Changing an antibody against a GyrI-like domain

The target is the GyrI-like small molecule binding domain-containing protein from Pseudoalteromonas, possibly just one domain of it (residues unprefixed): MFLAHGLWRVYMQPPYAYMSLKGAFNKEGVLAFQDDLRAYAGKFPAHSITYGVVDLSEFEMSTADSIEDTRQYFTGVTQRGLKHVDYVGANVLARHVLTQLWQGTATSITFYANMAELVSQQPQHEGNIKRLVEISFKHPD

The starting binder is an antibody Fv (heavy chain H: and light chain L:, each numbered sequentially): VH: QVQLQQSGAELARPGASVKLSCKASGYTFTSYSIQWLKQRPGQGLEWIGAILPVDGETKFTQKFKDKATLTADKSSTTAYMQLSSLASEDSAVYYCARWRLAHNYLDYWGQGTTLTVSS VL: QAVVTQESALTTSPGETVTLTCRSSTGAITKNNYVNWVQEKPDHLFTGLIGGRLRRVPGVPARFSGSLIGDKAALIITGAQTEDEAIYFCALVTEKQMVFGGGTKLTVL

Predicted structure:
């Protein structure tokens, strides 16, 4: 088998996708999360998700062997029209890795210390973030 | 329609090698792993190992790590198991089965391949 | 190495509720364990029923459910059907391996 690890929750309201990641992810968990994202986005017209908000405040790490799959995923979502991602609560290592992974794509990124800072500067996210936090974390199982 | 189609029955001599195939169709091959199992007459199911086709990573029990080699071809959506140094205890029905990463479960199984090792 | 033990055979009637159990030699099966249930019908027709955290595989009839009862895993068939006559395997899944029980032959008369 290949047991997937990591927790996530996702809420999409076009043009926005909102998600939280929690705990430690292995390669299997990253692949499972990406599959769930593709399935959810498939409920909407092609190219209708153009902005992301990713809460990493409870994210611990992902294994190094997940990096190439993550790079390929980022290339794919850029090609499908993703313009910008706002990251919340990313640690120093995560900021460095994410900057490297998005480098050379047309998608831009911004880092915020916490959700309160994001909402204060971008109040349009407040309602959808409230909906996101009501969703239970999904595990691979 | 999800399907795992296994190769036909094999007859081999002791000491030989055999390569079994498992052709997958009807789903996204890289979103699942393929499990390989052995069933001997009068014995239960025994897990051999697994392959993750997206990058070719494999896992094995200690018993099978030197007996079996697992590969996958993404372009043909086919997984393979090679068994080496065949002996009479390798006579069995061998299955491939699909493991869903997103929810950590088995779902679809191949029809099985019978291997007979005789002198 | 874990040894996984199941009833060798059980008999039930159409419409009855039957419980199949799965025990590990290494200790209690808990919410922190992963157990899969698999059905084998004649001529080696295998299908997955339950996996993950007691999750029913999509397409499996609602009469099949997974449970924990005491220190064992259980497959519960609520309102057994004649087509449920089969061999049922449980498998205890860890990071390193998957260990199957010997299987339970369910007869529906």
């Amino acid at each position: 088998m290949f047991l997937a690890h990591g927790l996530w929750r996702v809420y999409m309201q076009p043009p926005y996708a909102y998600m939280s990641l929690k705990g430690a992810f292995n390669k299997e968990g990253v692949l499972a999360f990406q599959d769930d994202l593709r399935a959810y986005a498939g409920k909407f017209p092609a190219h209708s998700i153009t902005y992301g908000v990713v809460d990493l405040s409870e994210f611990e790490m992902s294994t190094a062997d997940s990096i190439e799959d993550t790079r390929q995923y980022f290339t794919g979502v850029t090609q499908r029209g993703l313009k910008h991602v706002d990251y919340v609560g990313a640690n120093v290592l995560a900021r460095h890795v994410l900057t490297q992974l998005w480098q050379g794509t047309a998608t831009s990124i911004t880092f915020y210390a916490n959700m309160a800072e994001l909402v204060s500067q971008q109040p349009q996210h407040e309602g959808n973030i409230k909906r996101l936090v009501e969703i239970s974390f999904k595990h691979p199982d | 329609q999800v399907q795992l189609q296994q190769s036909g029955a094999e007859l081999a001599r002791p000491g030989a090698s055999v390569k079994l195939s498992c052709k997958a169709s009807g789903y996204t091959f890289t979103s699942y792993s393929i499990q390989w199992l052995k069933q001997r007459p009068g014995q239960g199911l025994e897990w051999i190992g697994a392959i993750l086709p997206v990058d070719g990573e494999t896992k094995f029990t200690q018993k099978f790590k030197d007996k079996a080699t697992l590969t996958a071809d993404k372009s043909s959506t086919t997984a393979y198991m090679q068994l080496s140094s065949l002996a009479s205890e390798d006579s069995a029905v061998y299955y491939c089965a699909r493991w869903r990463l997103a929810h950590n479960y088995l779902d679809y199984w191949g029809q099985g391949t019978t291997l007979t090792v005789s002198s | 190495q874990a040894v996984v033990t199941q009833e060798s055979a059980l008999t039930t009637s159409p419409g009855e509720t039957v419980t199949l159990t799965c025990r590990s030699s290494t200790g209690a099966i808990t919410k922190n364990n992963y157990v899969n249930w698999v059905q084998e019908k004649p001529d080696h027709l295998f299908t997955g029923l339950i996996g993950g955290r007691l999750r029913r595989v999509p397409g499996v009839p609602a009469r099949f459910s997974g449970s924990l009862i005491g220190d064992k895993a259980a497959l519960i068939i609520t309102g057994a059907q004649t087509e449920d006559e089969a061999i049922y395997f449980c498998a205890l899944v860890t990071e390193k391996q998957m260990v199957f029980g010997g299987g339970t032959k369910l007869t529906v008369l």

All structures and effects here are a model's predictions, plausible but never measured.

What does H:Ile51Gln/H:Leu52Ile do to affinity for the target? Prediction: it reduces it sharply. In CDR-H2, H:Leu52 rests against target Phe2, which H:Ile51 only grazes. The mutant cannot be placed reliably, and either change could be responsible.

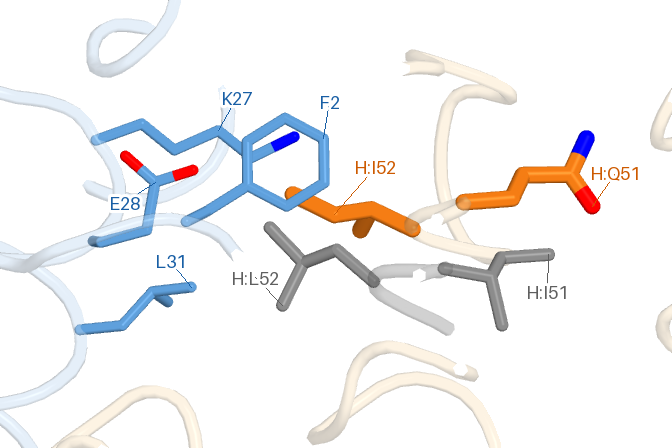
H:Ile51Gln/H:Leu52Ile near target Phe2, Lys27 and Leu31, with old side chains gray, new ones orange and target residues blue. Throughout, dashed lines are the polar contacts of just the one model drawn; the text follows the consensus of the predictions, so the two can differ.

What is the net effect on binding of L:Gln97Val? Prediction: essentially none. Either side chain at this CDR-L3 position merely brushes target Met1, and a new contact between L:Met98 and Met1 brings no clear benefit.

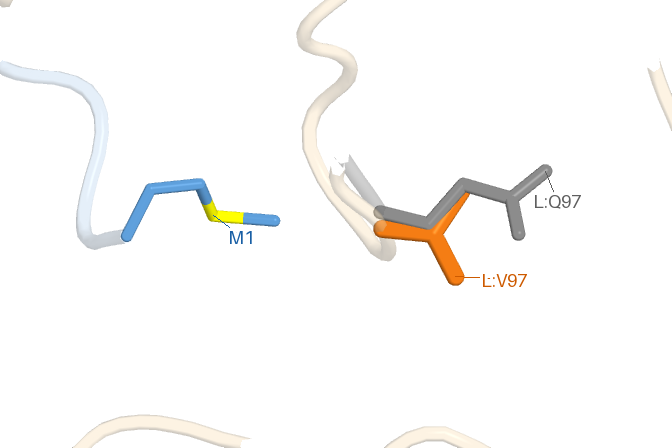
L:Gln97Val near target Met1.

Is H:Leu52Tyr/H:His103Arg beneficial, detrimental or neutral? Prediction: strongly detrimental. The model finds no dependable binding position. H:His103 in CDR-H3 had hydrogen-bonded to the backbone of target Pro140, and H:Leu52 had covered Phe2. Bulkier side chains might disturb either site.

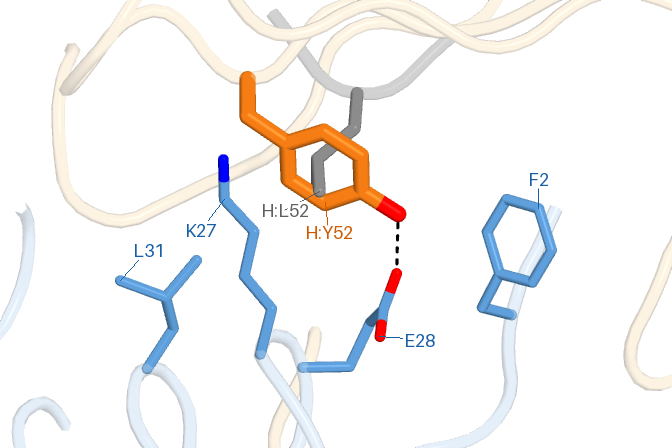
H:Leu52Tyr near target Phe2, Lys27 and Leu31.

Does H:Phe29Ser/H:Asn104Ser weaken the interaction? Prediction: no, it tightens, and this becomes the best design so far. Position 29 in CDR-H1 goes from no stable contact to grazing target Asp35. Position 104 in CDR-H3 loses its hydrogen bond to the Ala4 backbone and most of its contact with Leu3. Target Met1 gains L:Met98 but loses H:Ala50 and a hydrogen bond from H:Gln35. These contacts do not explain the gain, and neither change can be credited alone.

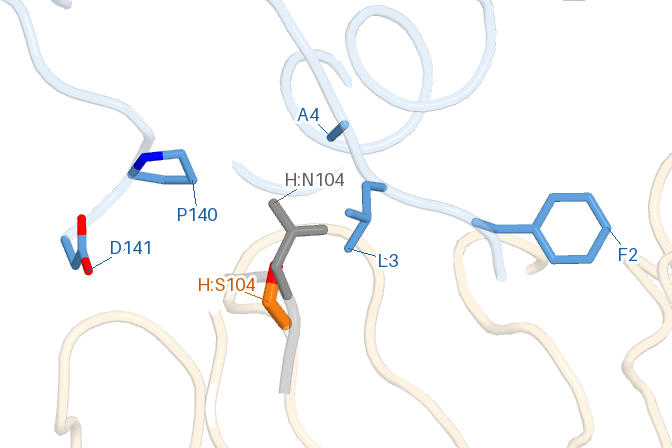
H:Asn104Ser near target Leu3 and Ala4.

Should we prioritize L:Glu95Val when choosing binders to make? Prediction: no, binding falls. This CDR-L3 glutamate lies against target Leu3 and hydrogen-bonds to His5. Valine keeps the Leu3 contact but has no polar side chain, so the missing bond is the likely cost.

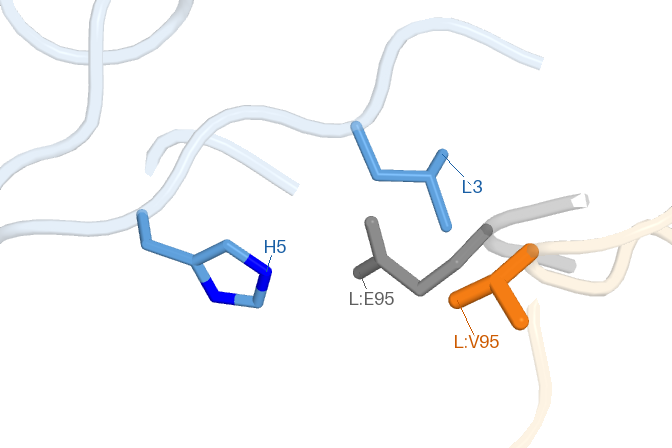
L:Glu95Val near target Leu3 and His5.

Does H:Trp99Pro/H:Leu101Glu help or harm binding? Prediction: it harms it badly, leaving no trustworthy arrangement. In CDR-H3, H:Trp99 had covered target Met1 and Leu3 and hydrogen-bonded to the Phe2 backbone, while H:Leu101 had touched Phe2, Glu28 and Leu31. Proline removes the large ring, and glutamate brings negative charge toward Glu28; either could hurt.

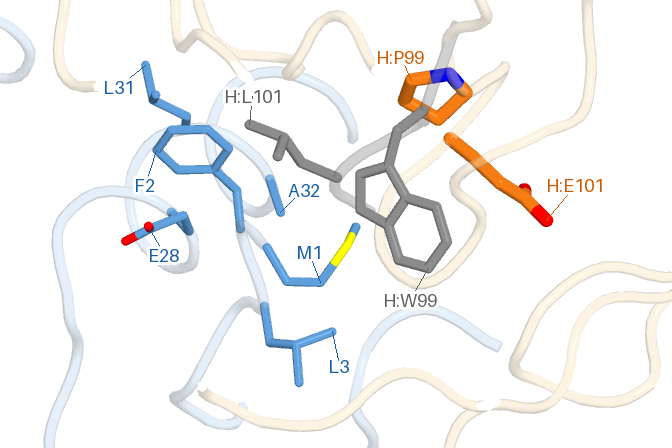
H:Trp99Pro/H:Leu101Glu, laid onto the earlier design's pose, near target Phe2, Leu3, Glu28 and Leu31.

How does affinity respond to H:Ile51Val/H:Leu52Phe? Prediction: it drops steeply. In the best design so far, H:Leu52 sits against target Phe2 and Lys27, with H:Ile51 at the margin. A rigid ring may fit poorly there, but the mutant's placement is too uncertain to tell.

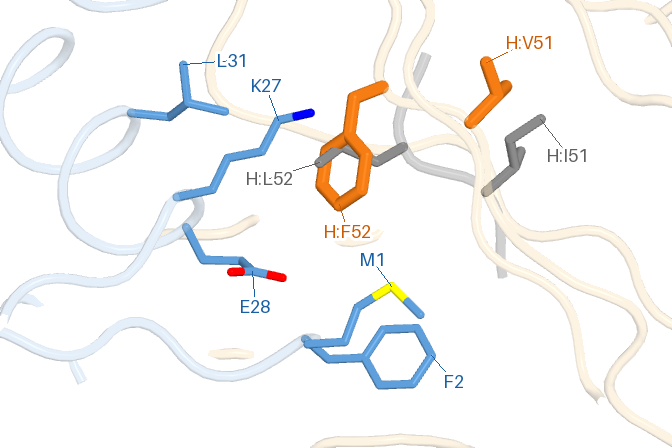
H:Ile51Val/H:Leu52Phe near target Phe2 and Lys27.

What is the net effect of H:Leu52Asn/H:Asp55Glu? Prediction: a large loss in binding, with no settled complex. Asparagine puts a polar group where leucine met target Phe2. Glutamate keeps the charge of H:Asp55, also in CDR-H2, but its extra length may upset the salt bridge to Lys27.

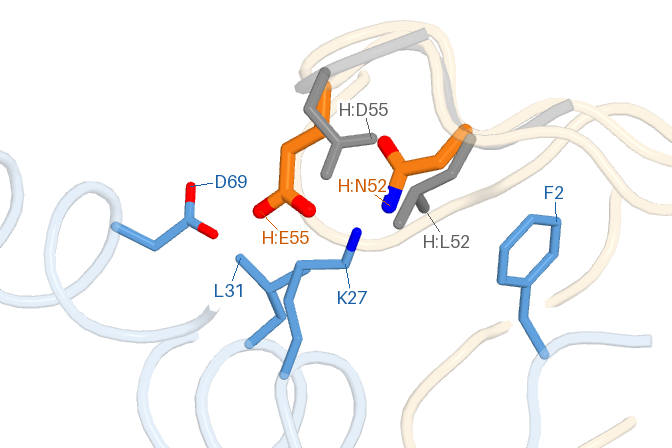
H:Leu52Asn/H:Asp55Glu, laid onto the earlier design's pose, near target Phe2 and Lys27.

Which label suits H:Ser31Leu: beneficial, detrimental or neutral? Prediction: detrimental. The CDR-H1 serine touches target Asp35; leucine also reaches Leu31 and Ala32 on that helix, and H:Lys59 gains a salt bridge to Glu28. However, H:Leu101 loses target Leu31, suggesting that the added bulk displaces a more useful contact.

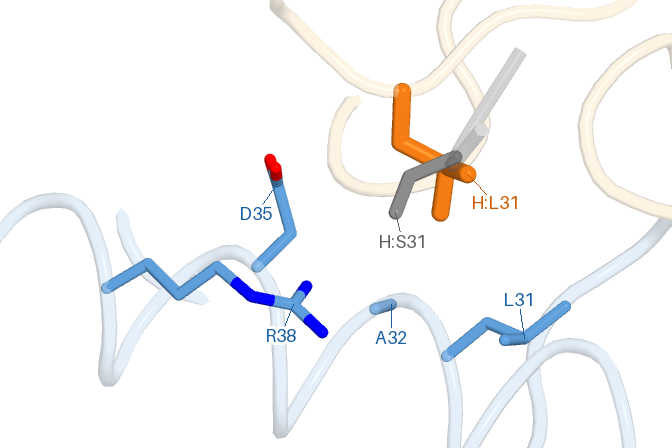
H:Ser31Leu near target Leu31, Ala32 and Asp35.

Does H:Leu101Lys weaken the interaction? Prediction: yes, severely, and the binder has no reliable placement. Lysine might seem a good partner for target Glu28, but the leucine it replaces also nestles against Phe2 and Leu31. Both charged replacements tried here fare badly, this one on its own, so the site probably needs a hydrophobic side chain.

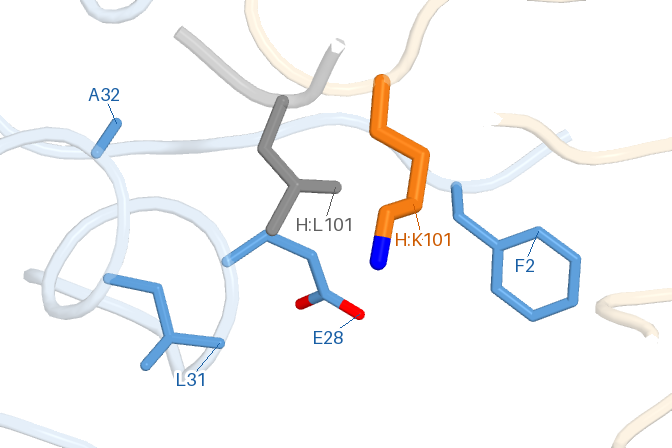
H:Leu101Lys near target Phe2, Glu28 and Leu31.

Does H:Ala50Trp deserve priority? Prediction: no, binding falls a long way. This small CDR-H2 residue lies directly against target Phe2. The mutant yields no convincing complex, plausibly because tryptophan fills the space that Phe2 needs.

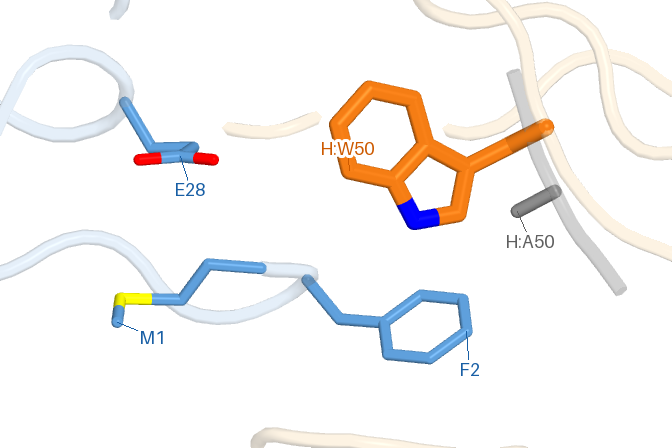
H:Ala50Trp near target Met1 and Phe2.

Plainly, does H:Asp55Gly/L:Glu95Leu help or harm binding? Prediction: it harms it. Glycine gives up the salt bridge to target Lys27, and leucine keeps the Leu3 contact without bonding to His5. H:Gln35 regains its hydrogen bond to the Met1 backbone, evidently too little to compensate. The leucine echoes the earlier valine, so the salt bridge's own worth remains unclear.

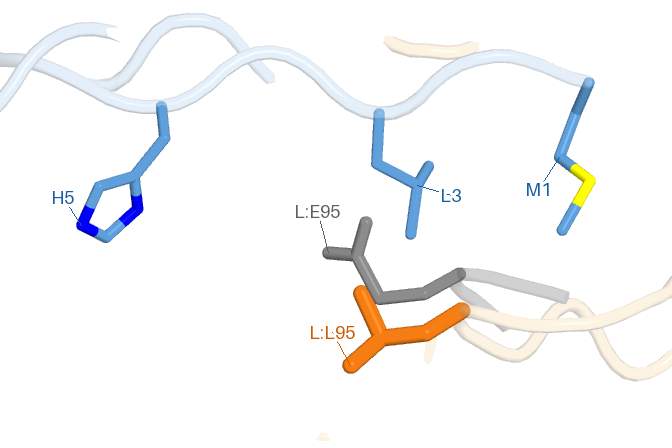
L:Glu95Leu near target Leu3 and His5.

What does H:Ser31Ala do to affinity? Prediction: it leaves it about the same. Alanine keeps the contact with target Asp35 and adds Leu31 without displacing H:Leu101. Set beside the leucine mutant, this suggests that small size matters more here than the hydroxyl.

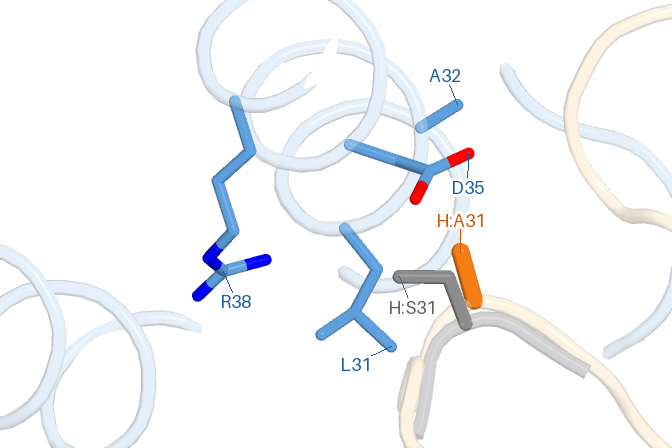
H:Ser31Ala near target Leu31 and Asp35.

What is the net effect of H:Ile51Val/H:Leu52Tyr? Prediction: a heavy loss in binding. Tyrosine keeps target Lys27 and hydrogen-bonds to Glu28, while H:Ser104 gains a bond to Asp141. But positions 51 and 52 both lose Phe2, as do H:Ser33, H:Ala50 and H:Glu57. The new polar bonds apparently cannot replace the pocket around that ring.

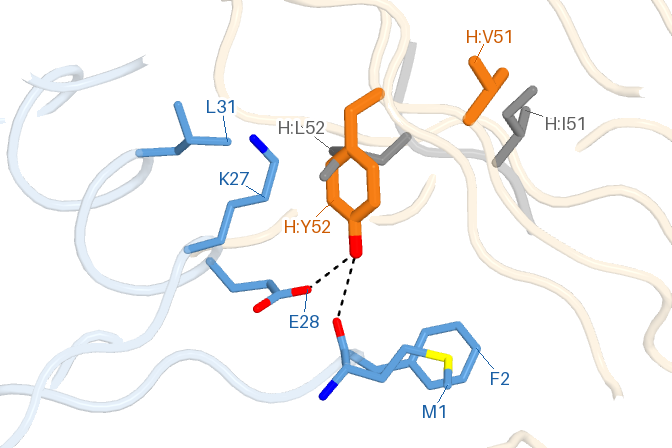
H:Ile51Val/H:Leu52Tyr near target Phe2, Lys27 and Glu28.

Is H:Lys59Leu/H:Trp99Tyr beneficial, detrimental or neutral? Prediction: highly detrimental, with no credible pose. H:Lys59 in CDR-H2 had flanked target Met1 and Phe2. Tyrosine is aromatic, but may not reproduce tryptophan's reach across Met1 and Leu3 or its bond to the Phe2 backbone. The two effects cannot be separated.

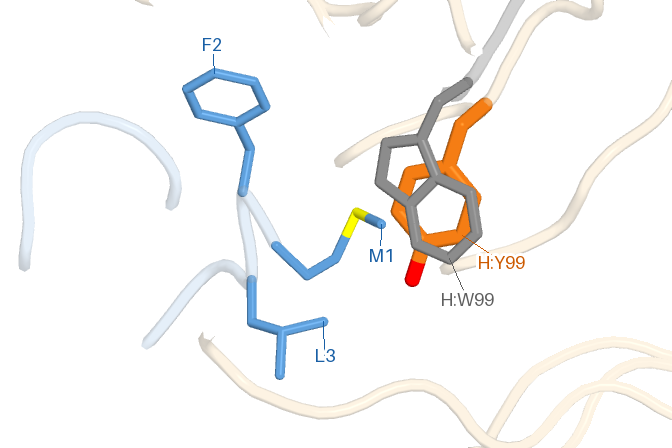
H:Trp99Tyr near target Met1, Phe2 and Leu3.

Does H:Ala102Leu weaken the interaction? Prediction: no, it tightens, and this mutant is now the best design so far. The CDR-H3 alanine only skims target Ala32, His139 and Pro140. Leucine settles against Trp8, Ala32, Asp36 and Pro140, and H:Ser31 picks up target Leu31. The larger hydrophobic side chain probably fills unused space without evicting a neighbor.

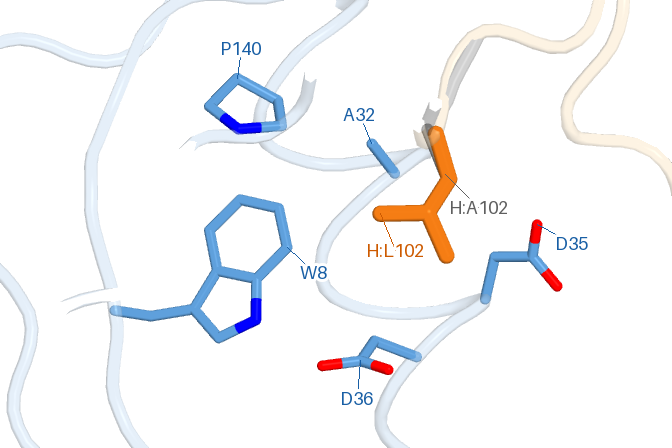
H:Ala102Leu near target Trp8, Ala32, Asp36 and Pro140.

Should we prioritize L:Asn32Arg? Prediction: there is no particular reason to, as binding hardly changes. Neither side chain at this CDR-L1 position holds a lasting contact with the target. H:Leu102 additionally touches Asp35, to no evident effect, and the change is not kept.

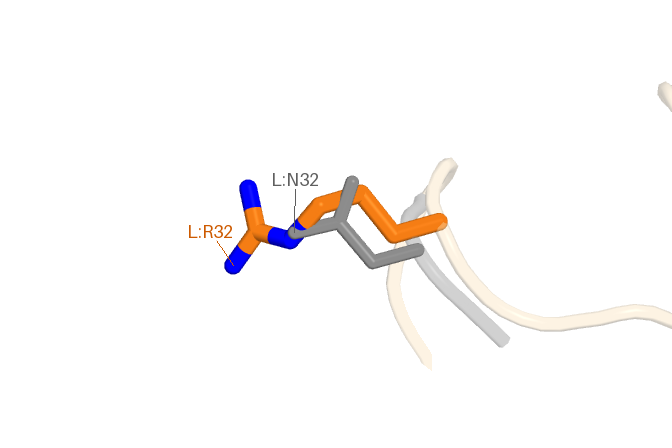
L:Asn32Arg, with no target residue close enough to be drawn.

The best design overall carries H:Phe29Ser/H:Ala102Leu/H:Asn104Ser and is predicted to bind far better than the start, with moderate confidence in its interface: VH: QVQLQQSGAELARPGASVKLSCKASGYTSTSYSIQWLKQRPGQGLEWIGAILPVDGETKFTQKFKDKATLTADKSSTTAYMQLSSLASEDSAVYYCARWRLLHSYLDYWGQGTTLTVSS VL: QAVVTQESALTTSPGETVTLTCRSSTGAITKNNYVNWVQEKPDHLFTGLIGGRLRRVPGVPARFSGSLIGDKAALIITGAQTEDEAIYFCALVTEKQMVFGGGTKLTVL

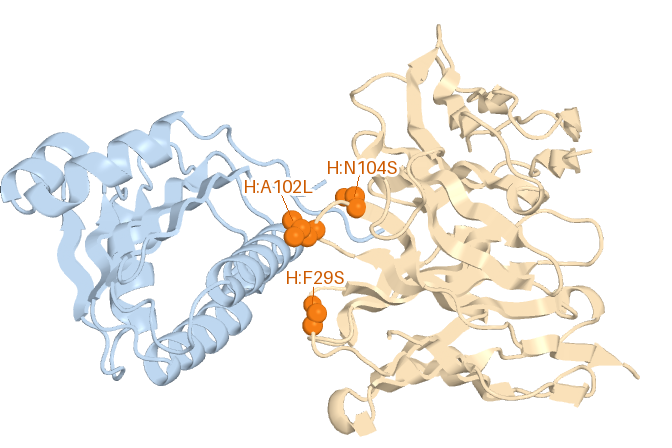
The final complex, target pale blue and binder pale orange, with side chains that differ from the start as orange spheres.

What, then, does this target want? The predictions favor a close fit around its N-terminal Met1, Phe2 and Leu3: a small residue at H:50, leucine at H:52, tryptophan at H:99 and a hydrophobic side chain at H:101. The cases for H:Leu52 and H:Trp99 rest only on paired changes. The predictions also favor leucine at H:102, reaching target Trp8 and Pro140, a small residue at H:31, and the serine pair at H:29 and H:104.

Around that core, they favor a hydrogen-bonding partner for target His5 at L:95. The modelled interface also keeps salt bridges from H:Asp55 and H:Glu57 to Lys27, H:Arg100 to Asp35 and L:Arg53 to Asp141, none tested alone. They argue against bulk at H:31 or H:50, charge at H:101, and trading away contact with target Phe2 for new polar bonds.